# Exploring a nanobody interface with an anti-sigma factor antagonist

The target, an anti-sigma factor antagonist from Mycobacteriaceae: MIPQRDDHTLVLQVTGDLDVLTAPTLATHLDIGLTGGPSVLIVDLTEVDFLSSAGISVLVETHRLTERADISLRVVADSPATSRPIRLMNVDEIIDLYPSMDEALRGR

The starting nanobody: QVQLQESGGGLVQPGGSLRLSCAASGTIVSKSIMGWYRQAPGKERELVASISKGGFLIYAESVEGRFTISRDNVKNTLYLQMNSLKPEDTAMYYCRDFKSGSWGQGTQVTVSS

Folding the sequences together gives this model.
């Protein structure tokens, strides 16, 4: 008998500013989500107004954790406030960016 | 010291709606990460939705777009609005305060025709 686990997807919806003041709350909330052992974690930045280097650092650390845990991390970002700073820091080279939730759910 | 009391569960038909409430004492809902879990018979307790003090939200994809977590800071109460209910949503629903690690006693939701 092959062991069964429930594959499931969690969606983290982020709003407002991701800066030095809010990044710790994001990190704690992500840790709570990852404890459930999802197969996919989607971080939806659609409603984010500002993404600082502190916020990007949380995404990079999340990538490291999800890679070790064999969890697919997907980030929805398609705005000057989000995808542009991620690309300027070359973080898009390690984190998969998606322009929409529909594309993130499909995984490609 | 922390006490969480769920209410609002019941029997509904598929496609129906319920609103779960979690009245909290001994903790401040707006200053904690709060969440709803559910446990179906024979399954482990799973995260359904959670909300941080900054308003960041987690949903299980299976309920995203159908369920809405929210809170009322004046009443110190956490809510779960459940729309378009399906038989697979049948479970005991638990409120959790992550700061203290406390759980409520649960409220049963049964979706059956």
């Amino acid at each position: 008998m092959i062991p069964q686990r429930d594959d499931h997807t969690l969606v983290l919806q982020v709003t407002g500013d991701l800066d030095v003041l809010t990044a710790p709350t994001l990190a704690t909330h992500l840790d709570i989500g990852l404890t459930g052992g999802p197969s996919v974690l989607i971080v939806d930045l659609t409603e984010v107004d500002f993404l600082s280097s502190a916020g990007i650092s949380v995404l990079v650390e999340t990538h490291r954790l999800t890679e070790r845990a064999d969890i697919s991390l997907r980030v929805v970002a398609d705005s000057p406030a989000t995808s542009r700073p991620i690309r300027l820091m070359n973080v898009d080279e390690i984190i998969d960016l998606y322009p929409s939730m529909d594309e993130a759910l499909r995984g490609r | 010291q922390v006490q969480l009391q769920e209410s609002g569960g019941g029997l509904v038909q598929p496609g129906g709606s319920l609103r779960l409430s979690c009245a909290a004492s001994g903790t401040i809902v707006s200053k904690s990460i709060m969440g709803w879990y559910r446990q179906a018979p024979g399954k482990e307790r799973e995260l359904v939705a959670s909300i941080s003090k900054g308003g960041f939200l987690i949903y299980a994809e299976s309920v995203e777009g159908r369920f809405t977590i929210s809170r009322d800071n004046v009443k110190n109460t956490l809510y779960l609005q459940m729309n378009s209910l399906k038989p697979e949503d049948t479970a005991m629903y638990y409120c959790r305060d992550f700061k203290s690690g406390s759980w409520g006693q649960g409220t049963q939701v049964t979706v059956s025709s």

The target site combines a strand, Thr9 to Val14, a loop containing Thr15 and Leu18, and a helix bearing Thr25, Leu26, His29 and Ile32. The nanobody's CDR2 pairs with the strand and leans against the helix, which CDR1 and CDR3 also touch.

All structures and binding effects here are computed predictions, not measurements. Numbering is sequential along each chain, not an antibody scheme. Each variant alters the nanobody and is compared with the template, the best design so far.

## I33V, I58Q and F98R

Ile33 and Phe98 meet target Ile32, while Ile58 contacts target Leu10, Leu12 and His29. What happens when Ile33 shrinks and the others turn polar?

Prediction: Computed binding goes down sharply, and no reliable pose emerges. Lost hydrophobic packing is a likely cause, though no single replacement can be blamed.

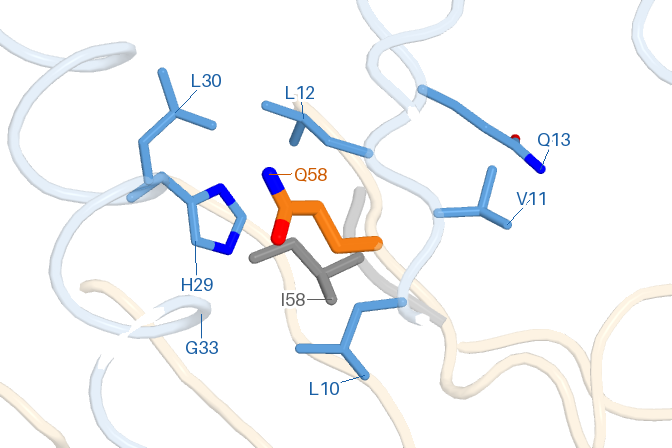
I58Q overlaid on the template's pose near target Leu10, Leu12 and His29, with the old side chain gray, the new orange and the target blue. Only one of the repeated predictions is pictured each time, with dashes for its possible hydrogen bonds; a bond that most other predictions lack is treated as absent in the text.

## I51L

Ile51 in CDR2 only grazes target His29. Does its isomer leucine make a difference?

Prediction: The replacement is predicted to be harmless, but is not kept. Leu51 stays just as peripheral, which may explain the tolerance.

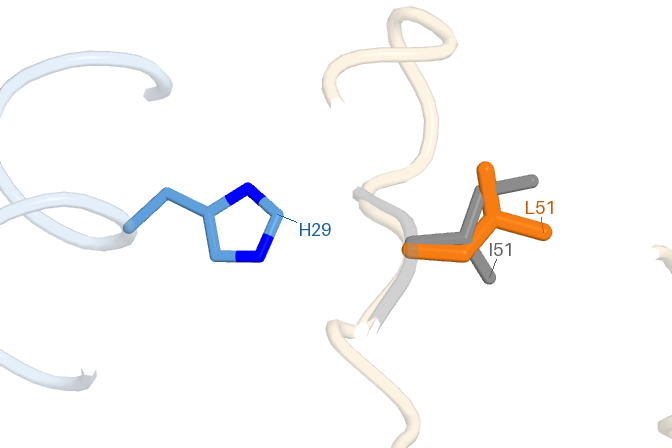
I51L beside target His29.

## S50P, F56D and L57F

Ser50 hydrogen-bonds to target His29, Phe56 nestles against target Val14, Leu18 and Leu26, and Leu57 pairs with target Gln13's backbone. How do proline, aspartate and phenylalanine fare?

Prediction: Predicted affinity falls steeply, leaving no dependable pose. Proline lacks serine's hydrogen-bond donors and aspartate brings charge to a hydrophobic patch, so either could contribute.

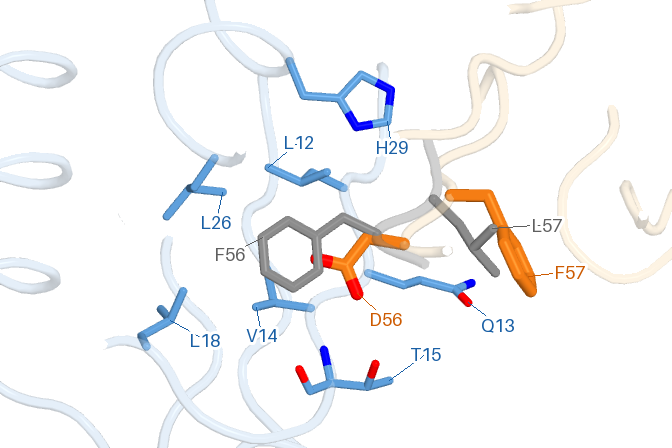
F56D and L57F overlaid on the template's pose near target Gln13, Val14, Leu18 and Leu26.

## I33G, S52H and L57S

Ile33 covers target Thr28, His29 and Ile32, Ser52 touches that same histidine, and Leu57 pairs with the target strand. What follows from glycine, histidine and serine here?

Prediction: This variant is expected to be a much weaker binder. It cannot be placed with confidence; perhaps glycine removes packing while histidine crowds the helix.

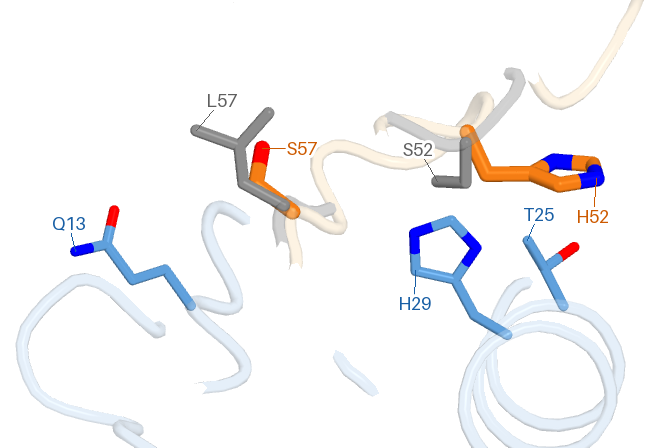
L57S and S52H with target Gln13, Thr25 and His29.

## L57H

Leu57 holds target Gln13 backbone to backbone. Does switching its side chain to histidine matter?

Prediction: The modelled interface improves, and L57H enters the template. His57 keeps the pairing, while Ser52 and Gly55 gain hydrogen bonds to target His29 and Thr15, respectively. The benefit may be indirect, since His57's own contacts do not explain it.

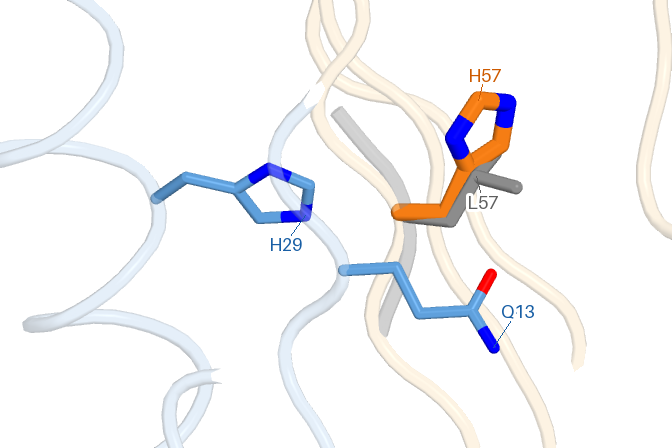
L57H with target Gln13 and His29.

## K53Y, G55K and Y59N

Lys53 and Gly55 lie by target Thr25 and Thr15, while Tyr59 pairs with target Val11 and rests against Gln13. What do tyrosine, lysine and asparagine bring?

Prediction: Computed binding goes far down. Tyr53 hydrogen-bonds to target Thr25, but Asn59 loses the Gln13 packing and Ser52 leaves target His29. Replacing flexible Gly55 may also strain the loop.

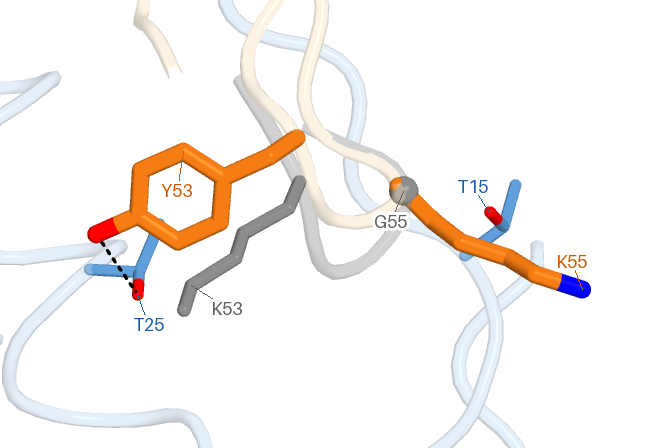
G55K and K53Y with target Thr15 and Thr25.

## I33V, G54D and F98H

Ile33 and Phe98 sit against the target helix, and Gly54 brushes target Thr15. What if the first two shrink and glycine becomes aspartate?

Prediction: Predicted affinity holds about level, so the template stays. Asp54 hydrogen-bonds to target Thr25, but Val33 loses target Thr28 and Gly55 its bonds to target Thr15. Gains and losses may cancel.

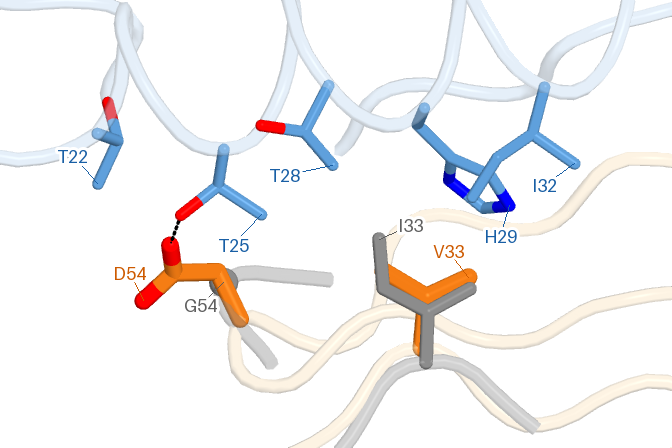
I33V and G54D with target Thr22, Thr25, Thr28, His29 and Ile32.

## G54E

Gly54 has no side chain and scarcely reaches target Thr15. What does glutamate do on its own?

Prediction: Computed binding hardly moves, and the template is unchanged. Glu54 touches target Thr22 and hydrogen-bonds to Thr25, a gain possibly offset by bonds lost at nanobody Ser52 and Gly55.

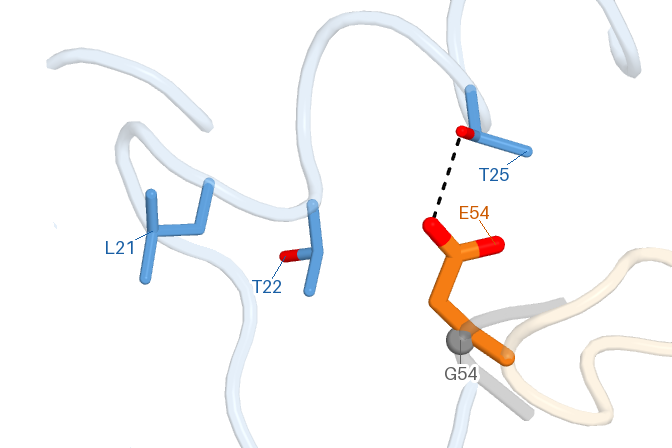
G54E with target Leu21, Thr22 and Thr25.

## G54E, I58L and F98H

Ile58 lies against target Leu10, Leu12 and His29, and Phe98 against target Ile32. What if leucine and histidine replace them alongside G54E?

Prediction: Predicted affinity rises, and all three replacements join the template. Glu54 reaches target Thr22 and Thr25, Leu58 retains target Leu12 and His29, and His98 retains target Ile32. Since G54E alone is neutral, the gain probably involves the other replacements or the combination.

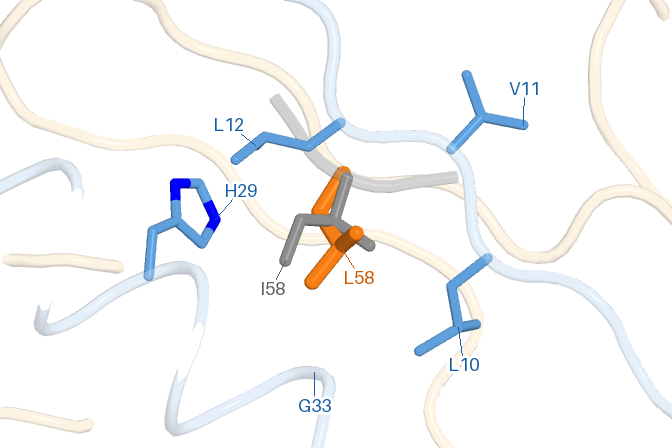
I58L with target Leu10, Leu12 and His29.

## F56Y

Phe56 occupies the target patch of Val14, Leu18 and Leu26. How is an added hydroxyl received?

Prediction: The replacement is predicted to be harmful. Tyr56 keeps those contacts and adds target Thr15, but its hydroxyl may shed water without finding a hydrogen-bond partner.

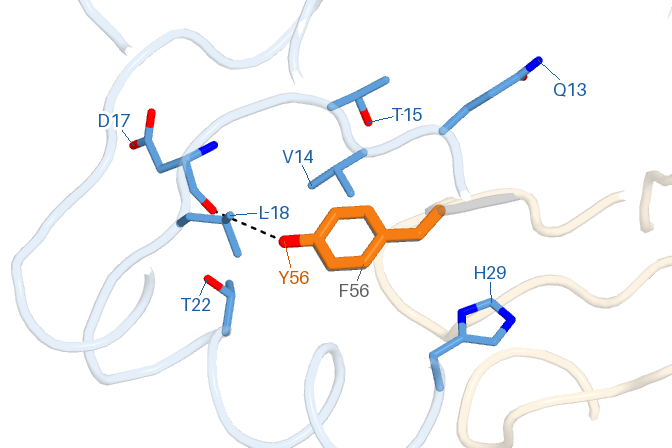
F56Y with target Val14, Thr15 and Leu18.

## Y59Q

Tyr59 pairs with target Val11's backbone and leans on Gln13. What changes with glutamine?

Prediction: Expected affinity is much the same, and the template stands. Gln59 loses the packing but keeps the backbone bond, suggesting that the ring is dispensable.

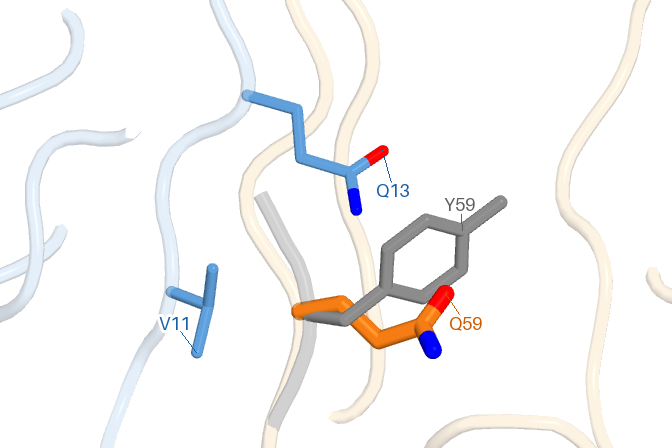
Y59Q with target Val11 and Gln13.

## I51T, G55L and Y59L

Ile51 and Gly55 now skim target His29 and Thr15, and Tyr59 lines the target strand. How do threonine and two leucines compare?

Prediction: The modelled interface deteriorates badly. Both leucines make backbone bonds to the target, yet Ser50 loses its hydrogen bond to target His29. CDR2 may shift without its glycine, though that replacement is not isolated.

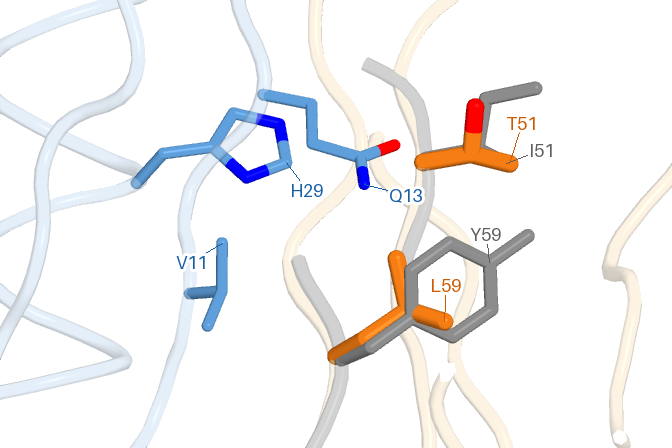
Y59L and I51T with target Val11, Gln13 and His29.

## F56P

Phe56 spans target Val14, Leu18 and Leu26. What does proline's compact ring do there?

Prediction: Predicted affinity falls a long way. Pro56 touches target Leu12, Val14, Leu26 and His29 but misses Leu18, and nanobody Glu54 loses its helix packing. Proline probably underfills the patch and constrains the backbone.

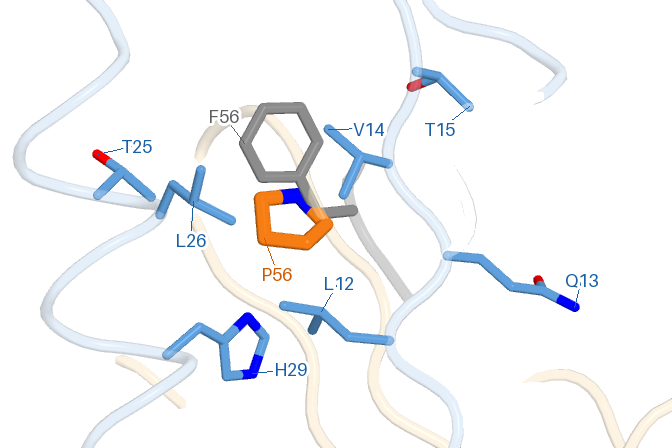
F56P with target Leu12, Val14, Leu26 and His29.

## K53N, F56W and H57L

Lys53 grazes target Thr25, Phe56 covers the hydrophobic patch, and His57 pairs with target Gln13. What comes of asparagine, tryptophan and a return to leucine?

Prediction: Computed binding goes up, making this the template. Trp56 keeps the patch, adds target Thr15, Thr22 and Thr25, and hydrogen-bonds to Thr15's backbone. Asn53 bonds to target Thr25, and Leu57 preserves the pairing. The broad indole plausibly helps, but credit belongs to the set.

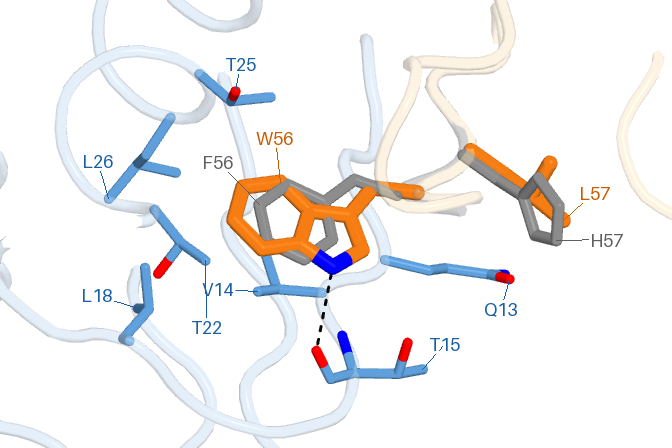
F56W and H57L with target Gln13, Val14, Thr15, Leu18 and Leu26.

## S52T, W56R and L58D

Ser52 touches target His29, Trp56 fills the patch, and Leu58 meets target Leu12 and His29. How does the site respond to threonine and two charged residues?

Prediction: A far weaker binder is expected, with no trustworthy pose. Burying charges against hydrophobic surfaces is the likely cost.

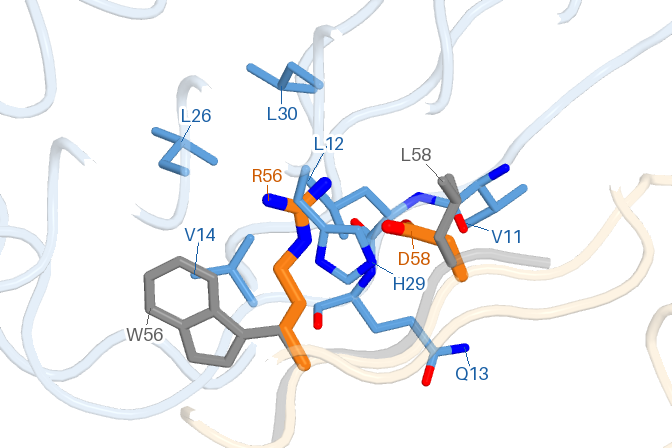
W56R and L58D overlaid on the template's pose near target Leu12, Val14, Leu26 and His29.

## I33V, S50H and L58S

Ile33, Ser50 and Leu58 surround target His29, with Ser50 supplying a hydrogen bond. What if valine, histidine and serine redistribute their bulk?

Prediction: Together they are predicted to be very harmful. Ser58 now supplies the bond, His50 presses against the helix, and Val33 keeps only target Ile32. Reduced hydrophobic cover may be responsible.

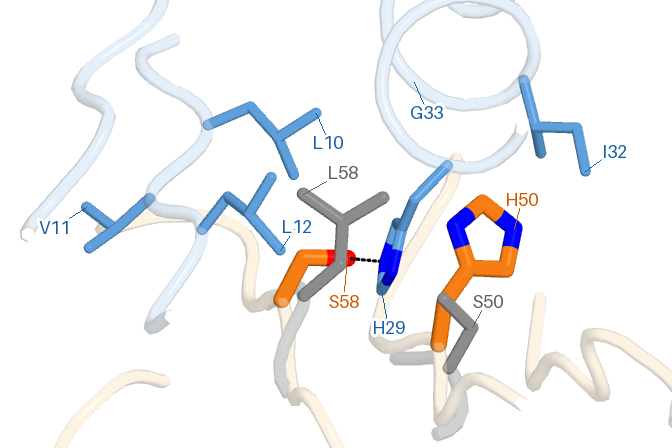
L58S and S50H with target Leu12, His29 and Ile32.

## N53L

Asn53 hydrogen-bonds to target Thr25. What is the effect of nonpolar leucine?

Prediction: Computed binding is essentially unchanged, and the template keeps Asn53. Leu53 finds no lasting contact, but Glu54 regains its bond to target Thr25, perhaps compensating.

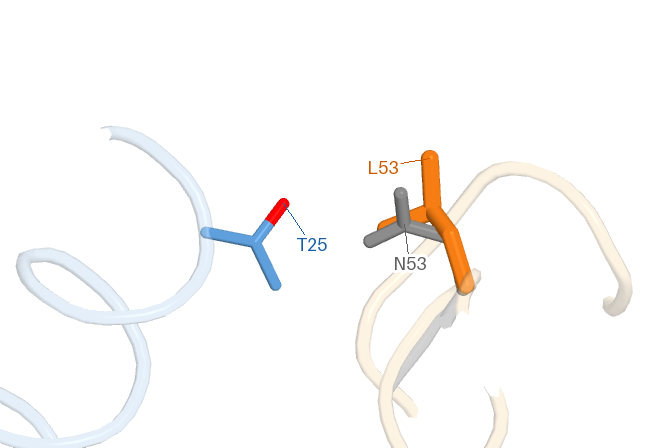
N53L beside target Thr25.

## What this target wants from a binder

The best design overall: QVQLQESGGGLVQPGGSLRLSCAASGTIVSKSIMGWYRQAPGKERELVASISNEGWLLYAESVEGRFTISRDNVKNTLYLQMNSLKPEDTAMYYCRDHKSGSWGQGTQVTVSS

It carries K53N, G54E, F56W, I58L and F98H, with position 57 back to leucine. Its interface is modelled with confidence, and it is expected to be a much stronger binder than the start.

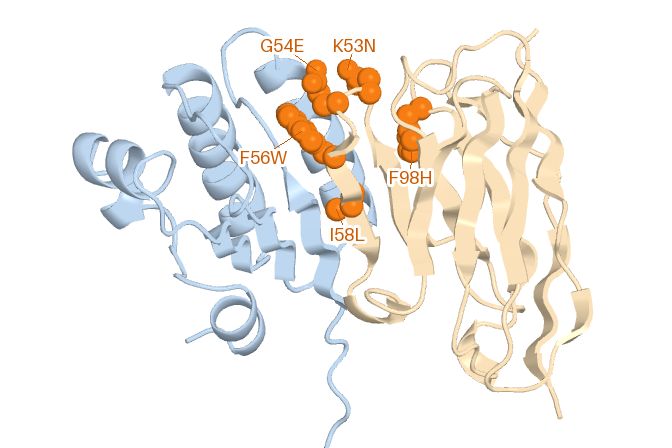
The final complex, with the target pale blue, the nanobody pale orange and side chains that differ from the start as orange spheres.

The predictions favor backbone pairing from nanobody positions 57, 59 and 61 to target Gln13, Val11 and Thr9, supported by hydrophobic packing. That packing comes from a large aromatic at 56, tryptophan in the best combination, and aliphatic residues at 58 and 33. Small serines at 50 and 52 suit target His29, and polar residues at 53 or 54 can engage target Thr25. Positions 51, 53, 59 and 98 allow some variation.

The predictions disfavor tyrosine and proline at 56. On the less direct evidence of combined replacements, they also argue against charge at 56, polar residues at 58, and giving up Ser50 or Gly55.